Nanobody variants against SdpR

An arginine stands out among the largely hydrophobic side chains of a helical surface on SdpR, a bacterial transcriptional repressor. That surface is the site for the nanobody reviewed here. Structures and binding changes alike come from a model's prediction of each variant's interface, and none is measured.

Target sequence: MYFNEALGALADPTRRKILKLLSKRNLSAGEIGRHFDITAPSLSHHLSVLLMAGLVNQSRQGRSLIYSLKPGAIEMVANKLLAIIKEPNK

Starting binder: QVQLVESGGGLVQPGGSLRLSCAASGFTVEDYLMIWVRQAPGKGPEWIAYILLDVSKHRDDSTKGRFTISRDNAKNTLYLQMTSLKPEDTALYYCARLSLESGGIDYRGPGTQVTVSS

In silico complex, binder last:
Amino acid sequence: MYFNEALGALADPTRRKILKLLSKRNLSAGEIGRHFDITAPSLSHHLSVLLMAGLVNQSRQGRSLIYSLKPGAIEMVANKLLAIIKEPNK
Amino acid sequence: QVQLVESGGGLVQPGGSLRLSCAASGFTVEDYLMIWVRQAPGKGPEWIAYILLDVSKHRDDSTKGRFTISRDNAKNTLYLQMTSLKPEDTALYYCARLSLESGGIDYRGPGTQVTVSS
């Protein structure tokens, strides 16, 4: 997983909601799409960004592609951010 | 304008409980990595717990499972439930938002004092 790609992927509210859905159960693109008012190409783009960032896994089950949250990926991003925390200015 | 305001601190006897609140305005807490930090007299800051999306983690080496972070998205508020408090938990507790772009703390509140004493 590349840290900068993961930060970029997490910066988008739609992708954060996708990750929240996947934290509860594994879903196909169609199942994810029911939660959003976006086009299929737009959803496909979001899922590609999440895959390339290493935040989700994809597996084939029959004719369907099933997405899952990559175990520990969210924690790894958060832990890396905590390791480089500097005190804020007042 | 981003603002974080903590409350719920105070003087409590050893073994007691407190629930700290962090009311946020100017942004949606659900969208960010949020943390609780404490600073005891004469010590550097110590992160206690974080929450990002529905993933949370507590710093168990110092709090030993006694503290729980939570978030109420409808109230845009972060909580720290503290139990079995000890004198060594005496500190200023503040919440902070981490930047997902820069990786540092970009905003923090002024904090709420927790004092654990007989």
């Amino acid at each position: 997983m590349y840290f900068n790609e993961a930060l970029g992927a997490l910066a988008d509210p739609t992708r954060r909601k996708i990750l929240k859905l996947l934290s509860k159960r594994n879903l196909s693109a169609g199942e994810i799409g029911r939660h959003f008012d976006i086009t299929a190409p737009s959803l496909s783009h979001h899922l590609s960004v999440l895959l390339m960032a290493g935040l989700v896994n994809q597996s084939r089950q029959g004719r369907s592609l099933i997405y899952s949250l990559k175990p520990g990926a969210i924690e790894m991003v958060a832990n890396k951010l905590l390791a480089i925390i500097k005190e804020p200015n007042k | 304008q981003v603002q974080l305001v903590e409350s719920g601190g105070g003087l409590v006897q050893p073994g007691g409980s407190l629930r700290l609140s962090c009311a946020a305005s100017g942004f949606t807490v659900e969208d960010y990595l949020m943390i609780w930090v404490r600073q005891a007299p004469g010590k550097g800051p110590e992160w206690i717990a974080y929450i990002l999306l529905d993933v949370s983690k507590h710093r168990d080496d110092s709090t030993k499972g006694r503290f729980t972070i939570s978030r109420d998205n409808a109230k845009n508020t972060l909580y720290l439930q503290m139990t079995s408090l000890k004198p060594e938990d005496t500190a200023l507790y503040y919440c902070a938002r981490l930047s997902l772009e820069s990786g540092g703390i970009d905003y923090r509140g002024p904090g709420t004092q927790v004092t654990v004493s007989s």

Numbering is sequential along each chain and follows no antibody scheme. The target's arginine, R16, and nearby K20 initially meet the binder's CDR1. CDR2 lies across target L19 and the helix running from I74 to L82, while CDR3 reaches target L7, L10 and I85. Every substitution is in the binder, and each variant is built on and compared with the working design, the best up to that point.

Introduced into this binder, Y50->Q is a large predicted setback for binding. The CDR2 tyrosine rests against target A78 and L82 and hydrogen-bonds to N79. With glutamine, the model cannot place the binder reliably. Glutamine can form hydrogen bonds too, so the missing ring is a plausible cause. Y50 stays.

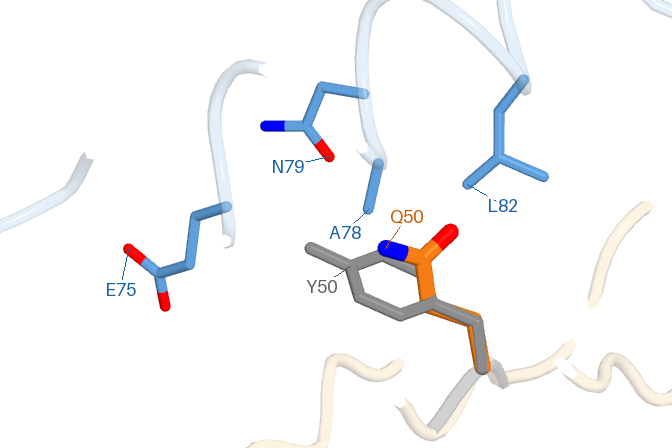
Y50->Q is laid onto the earlier design's pose, with the old side chain in gray, the new one in orange and target E75, A78, N79 and L82 in blue. These views use one predicted model apiece and draw its polar contacts as dashes; only those that persist from model to model count as bonds in the text.

L100->Y is predicted to be beneficial for binding, relative to the working design. Leucine at this CDR3 position touches target L7 and L10, and tyrosine keeps both while extending to A11 and R16. The larger ring probably covers more of this patch, and its flat face suits an arginine neighbor. Y100 joins the working design.

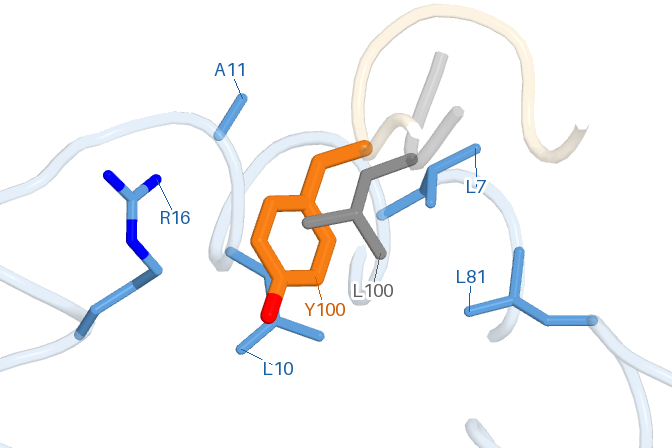
L100->Y is shown with target L7, L10, A11, R16 and L81.

Y100->F with I105->P yields a binder expected to grip the target about as firmly as the working design does. Phenylalanine keeps target L10, A11 and R16 and trades L7 for L81, while proline, also in CDR3, preserves the contact with target I85. Binder Y32 gains contact and a hydrogen bond with target R16, and binder E46 meets target P88, to no net benefit. The tyrosine hydroxyl may be dispensable, though the paired changes could offset each other. Neither is kept.

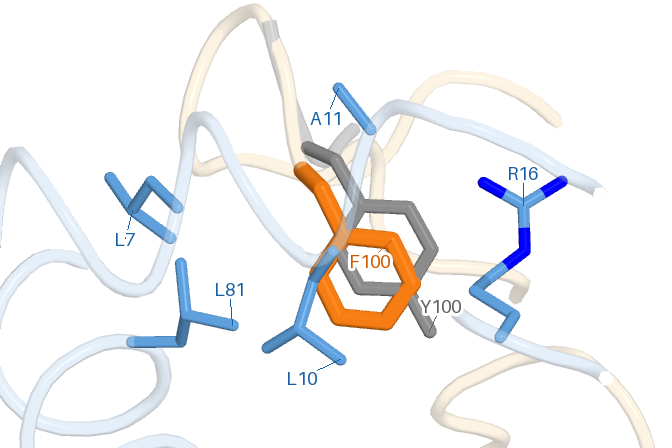
Y100->F is shown beside target L7, L10, A11, R16 and L81.

Were the binder to take on D54->F, the predicted result would be an improvement in binding. The CDR2 aspartate offers a hydrogen bond to target S23, whereas phenylalanine settles among target L19, K20, S23, L69 and I74. Burying a ring in this mostly nonpolar pocket appears to be worth more than the polar bond. Binder L53 also shifts from target K20 and I74 to R16, and binder D31 gains packing and a salt bridge with that arginine. F54 is carried forward.

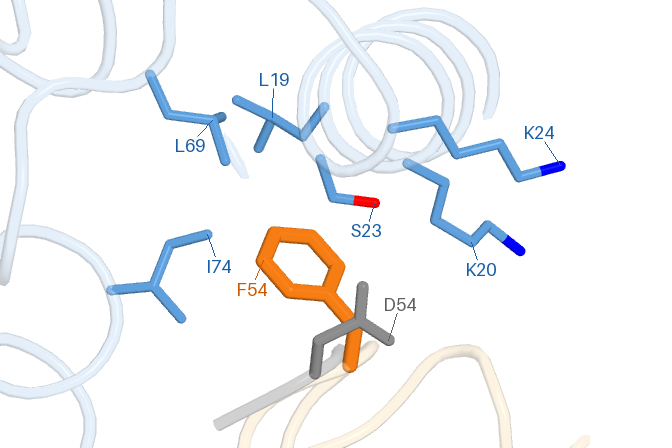
D54->F is shown among target L19, K20, S23, K24, L69 and I74.

In the working design, Y50->T is a computed setback. Threonine still reaches target L82 but gives up A78 and the hydrogen bond to N79, presumably because it is too short to span them. Binder I35 also loses target L82. New contacts from binder L52 to target V77 and from binder K57 to target N79 do not make up the difference, and the tyrosine remains.

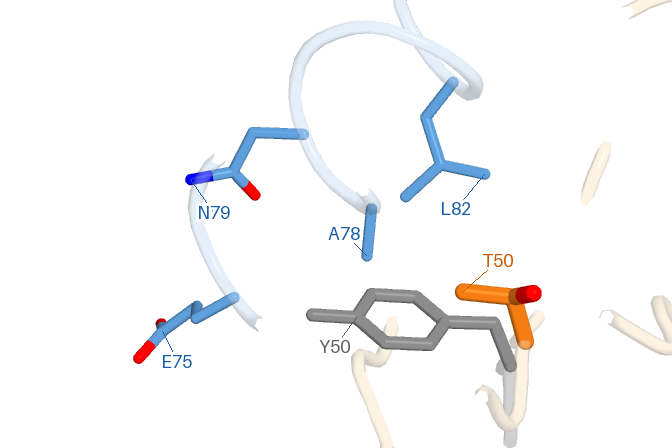
Y50->T is shown against target E75, A78, N79 and L82.

I35->D is predicted to be strongly detrimental to binding. The CDR1 isoleucine lies against target L82, as do binder W47 and Y50. The aspartate variant has no dependable modelled arrangement, so its contacts are unknown. Placing a charge in this hydrophobic cluster probably costs hydration without supplying a partner. I35 is retained.

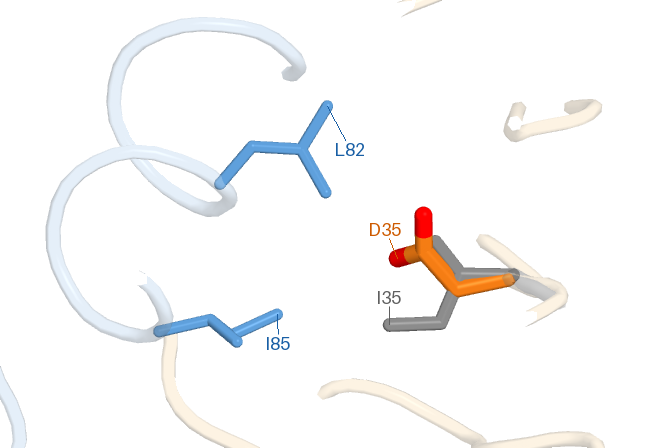
I35->D is laid onto the earlier design's pose beside target L82 and I85.

Y50->R yields a binder expected to hold the target far less firmly. The tyrosine's fit against target A78, N79 and L82 gives way to a complex the model cannot settle. Arginine has length and hydrogen-bond donors, but its flexible, charged side chain seems a poor replacement for an aromatic ring on this helix. The variant is set aside.

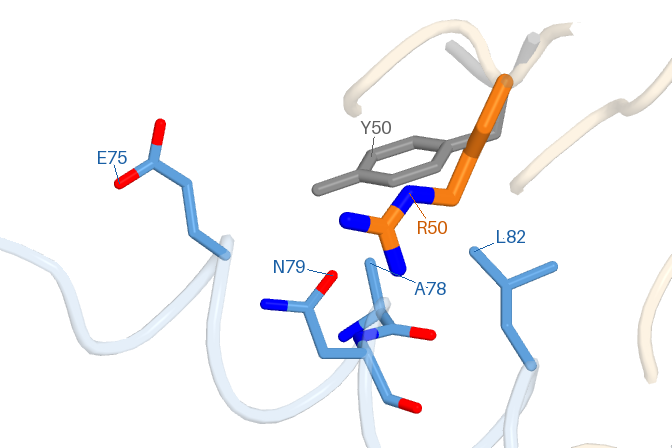
L-shaped or not

Y50->R is overlaid on the earlier design's pose with target E75, A78, N79 and L82.

Were the binder to take on L52->D and F54->D together, the computed result would be a large loss of binding. Binder L52 covers target I74, and binder F54 fills the adjoining pocket by target L19 and L69. With both as aspartates, the binder's placement becomes uncertain. This nonpolar patch probably disfavors an acidic CDR2, although the share due to position 52 is not isolated. Both substitutions are dropped.

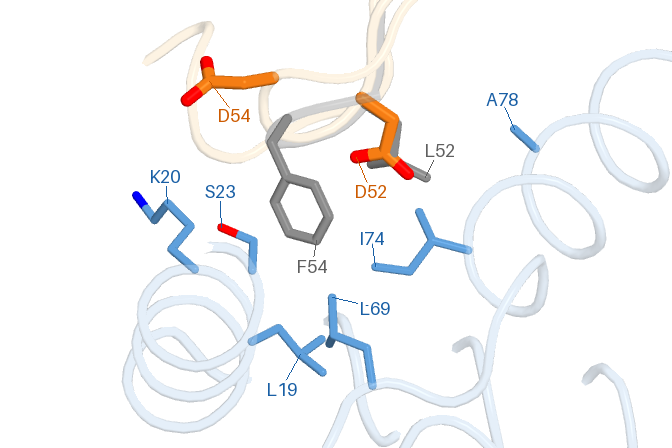
F54->D and L52->D are laid onto the earlier design's pose near target L19, K20, S23, L69, I74 and A78.

Introduced together, L33->I and F54->D are a predicted setback. In CDR1, isoleucine touches target A78 and L81 just as leucine does. The aspartate, however, only grazes target S23 and K24. Binder L53 moves from target R16 back to I74, and binder D31 loses its packing and salt bridge with target R16. This largely reverses the changes seen with D54->F, so losing the ring could explain the result without any harm from L33->I. Neither is adopted.

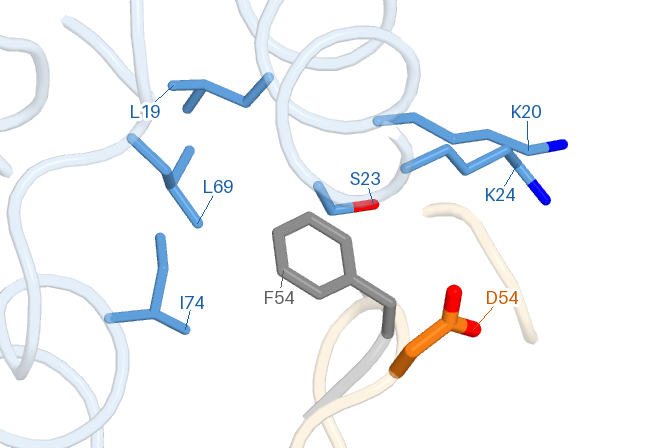
F54->D is shown with target L19, K20, S23, K24, L69 and I74.

S99->F is expected to be detrimental to binding. The CDR3 serine only brushes target L81, and phenylalanine finds no consistent contact with the target. A salt bridge appears between binder K57 and target E75. These contacts do not explain the loss, though the bulky ring might disturb the loop's shape. S99 stays.

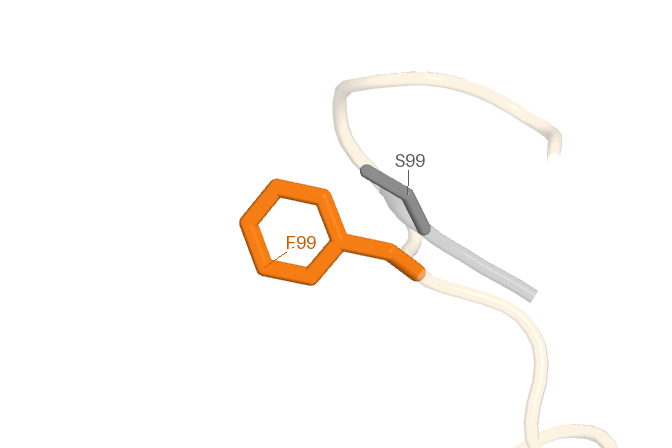
S99->F is shown with no target residue close enough to be drawn.

I35->E with L52->D yields a binder predicted to grip far less firmly. The original side chains cover target L82 and I74, respectively, and with acids in their places the model finds no convincing complex. The result echoes I35->D and suggests again that these nonpolar surfaces tolerate charge poorly, but either substitution or both could be responsible. The working design is unchanged.

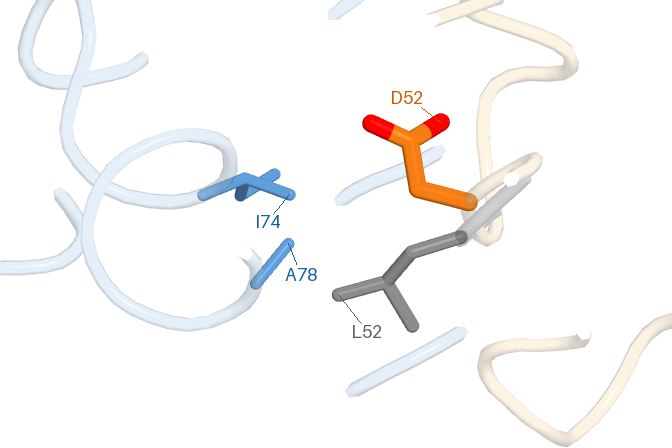
L52->D is overlaid on the earlier design's pose next to target I74 and A78.

With L98->V and G103->A, both in CDR3, the modelled result is an improvement in binding. Valine keeps the leucine's contacts with target L81 and I85. Glycine skims target L81 and I84, and alanine extends that light touch to L7 and I85. Binder K57 also forms a salt bridge with target E75. The direct changes are small, so a less flexible or better-fitting loop is one possible reason, and neither substitution can be credited alone. Both enter the working design.

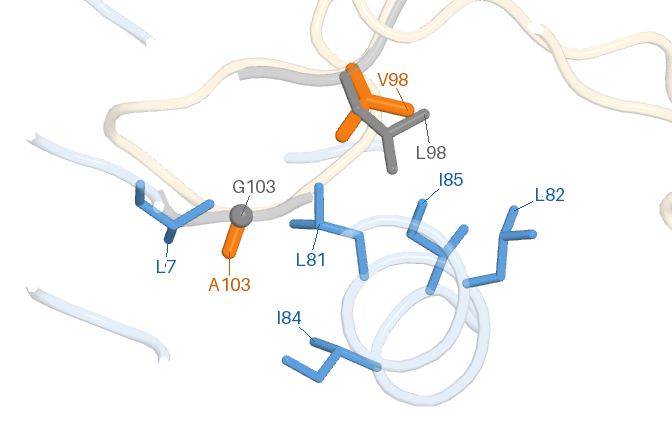
L98->V and G103->A are shown with target L7, L81, L82, I84 and I85.

Made as a pair, E30->A and F54->I are a predicted setback for binding. Alanine removes the CDR1 salt bridge to target K20. Isoleucine keeps only target S23, losing the ring's contacts with L19, K20, L69 and I74, and binder L52 slips off target A78. Hydrophobic character alone seems insufficient to fill the pocket, although the lost charge pair may also contribute to the outcome. Neither is kept.

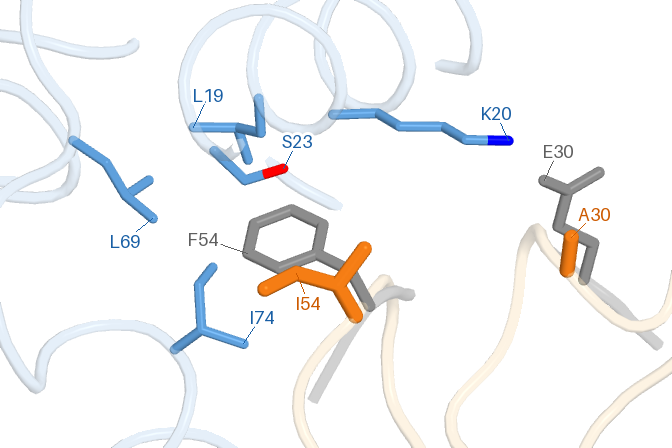
F54->I and E30->A are shown with target L19, K20, S23, L69 and I74.

Y100->T is computed to be detrimental, relative to the working design. Here the tyrosine lies against target L10 and A11, while threonine makes only glancing contact with L7 and A11. Taken with the leucine and phenylalanine variants, this suggests that the position benefits from the reach and area of an aromatic ring. Y100 remains.

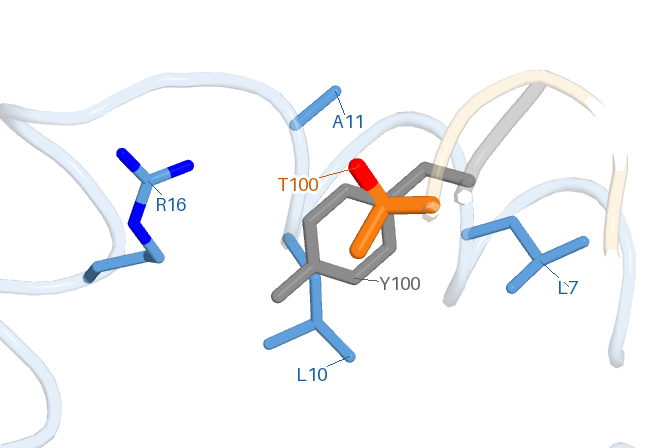
Y100->T is shown facing target L7, L10, A11 and R16.

D31->G yields a binder expected to hold the target less firmly. The CDR1 aspartate both lies against target R16 and forms a salt bridge with it, whereas glycine hardly reaches it. Losing that charge pair is the simplest explanation, and a looser backbone may add to it. A new contact between framework W47 and target K86 does not compensate, so D31 stays.

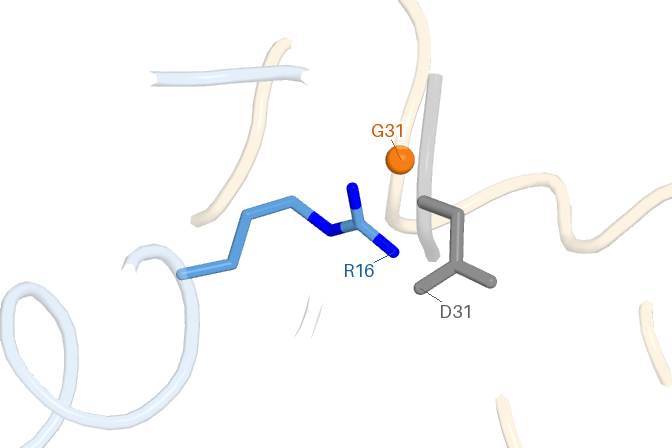
D31->G is shown next to target R16.

Were the binder to take on E30->D and H58->V, the predicted result would be improved binding. The shorter acid preserves the salt bridge to target K20, and neither histidine nor valine at CDR2 position 58 touches the target consistently. The contacts therefore leave the gain unexplained. A less mobile salt bridge or an effect within the binder is possible, but the substitutions are not tested separately. Both are carried forward.

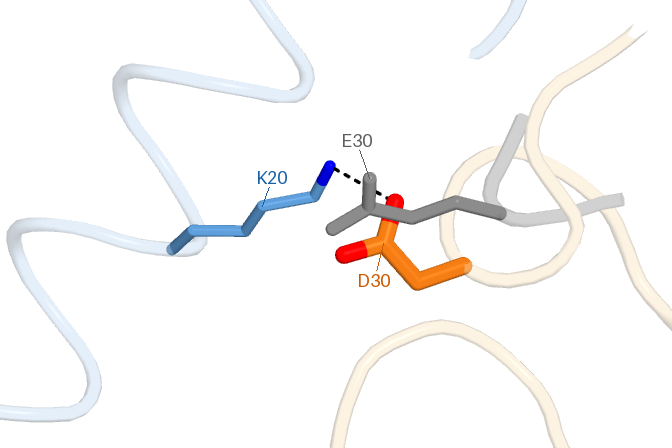
E30->D is shown beside target K20.

Introduced into this design, L53->Y is a modelled setback. The CDR2 leucine sits against target R16 and L19. Tyrosine reaches further, touching target L19, K20, S23 and I74 and hydrogen-bonding to the backbone of R16, and binder Y32 also engages that arginine. However, binder D30 exchanges its salt bridge with target K20 for simple contact, binder D31 loses packing against target R16, and binder L52 loses target A78. The ring seems to gain its contacts at its neighbors' expense, and L53 is retained.

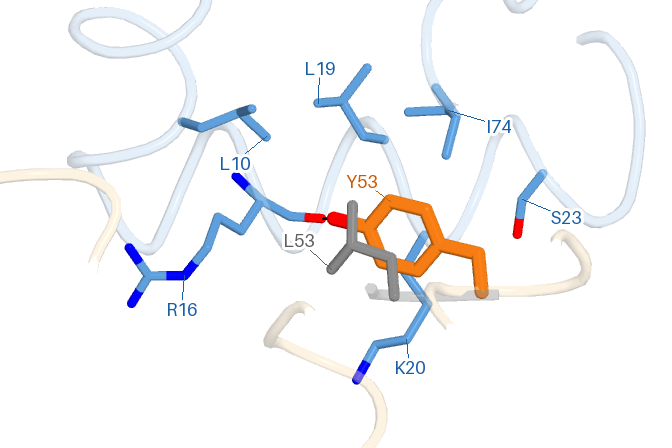
L53->Y is shown among target L10, R16, L19, K20, S23 and I74.

D31->M with A103->L is predicted to be severely detrimental to binding. Methionine keeps the backbone hydrogen bond and packing with target R16 and adds K17, but it cannot replace the aspartate's salt bridges to R16 and K20. Leucine presses against target L7, L81 and I84, which alanine only skims. The lost charge is a likely contributor, given D31->G, and crowding by the leucine may be another. The pair is set aside.

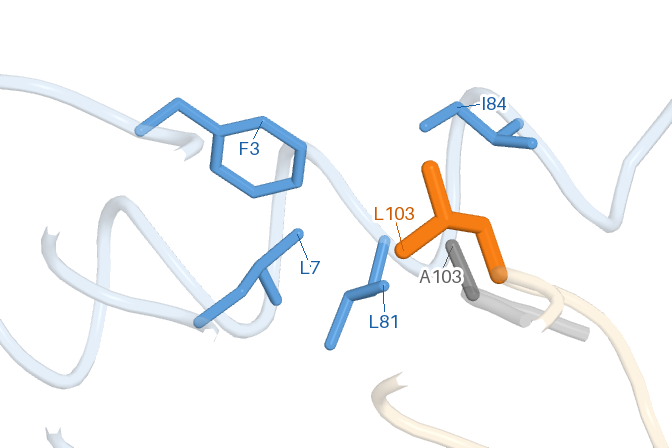
A103->L is shown with target F3, L7, L81 and I84.

Y50->L with F54->G yields a binder expected to grip the target far less firmly. Leucine keeps target A78 and L82 but cannot hydrogen-bond to N79, and glycine leaves the pocket by target L19 and L69 empty. Binder D31 loses its packing and salt bridge with target R16, and binder L53 shifts from that arginine to target K20. Similar losses at the arginine accompany aspartate at position 54, suggesting that the ring helps position its neighbors. Both substitutions may contribute, and neither is kept.

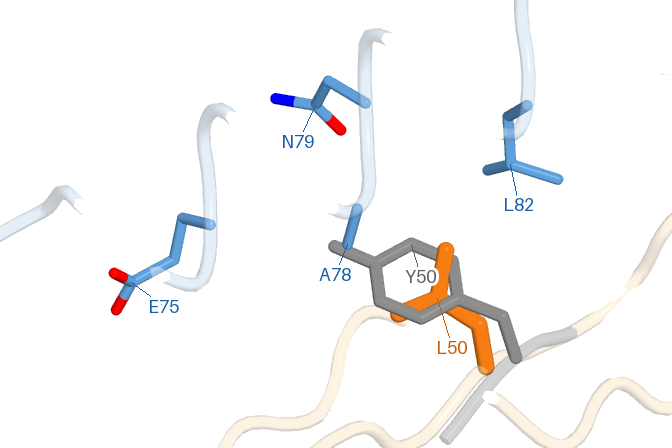
Y50->L is shown against target E75, A78, N79 and L82.

The best design overall carries E30->D, D54->F, H58->V, L98->V, L100->Y and G103->A. It is predicted to bind far better than the starting binder, and its interface is modelled with confidence.

Final binder: QVQLVESGGGLVQPGGSLRLSCAASGFTVDDYLMIWVRQAPGKGPEWIAYILLFVSKVRDDSTKGRFTISRDNAKNTLYLQMTSLKPEDTALYYCARVSYESAGIDYRGPGTQVTVSS

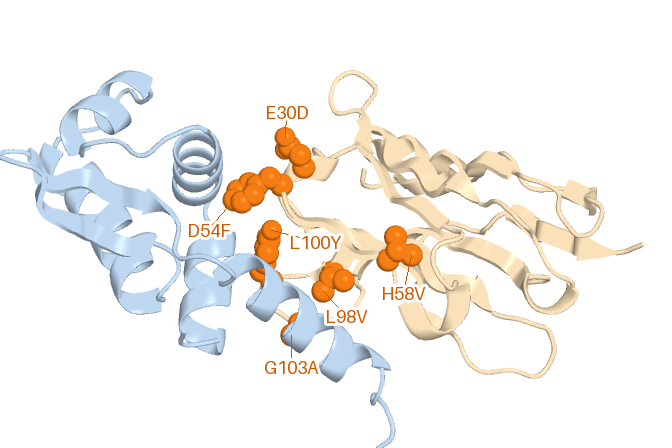
The whole final complex is shown with the target in pale blue, the binder in pale orange and the side chains that differ from the start as orange spheres.

The predictions favor a binder with a broad hydrophobic face, aromatic anchors and an acidic edge. At binder position 50, tyrosine covers target A78 and L82 while hydrogen-bonding to N79, and it outperforms glutamine, threonine and arginine. At 54, phenylalanine fills the pocket formed by target L19, K20, S23, L69 and I74. At 100, tyrosine, or probably phenylalanine, covers target L10, A11 and R16. Around these anchors, binder L33, I35, W47, L52, V55, V98 and I105 supply nonpolar contact along the target helix from I74 to I85. Acids are favored at binder positions 30 and 31, where they pair with target K20 and R16. Binder D30 with V58, and V98 with A103, are supported as gains only in pairs.

The predictions disfavor charge within the hydrophobic face, most clearly at binder positions 35, 50 and 54 and probably at 52, along with shrinking the aromatic anchors or removing the acid at 31. They also disfavor the rings tried at 53 and 99, so added bulk is best reserved for places where it covers open nonpolar surface and leaves the salt bridges to target R16 and K20 intact.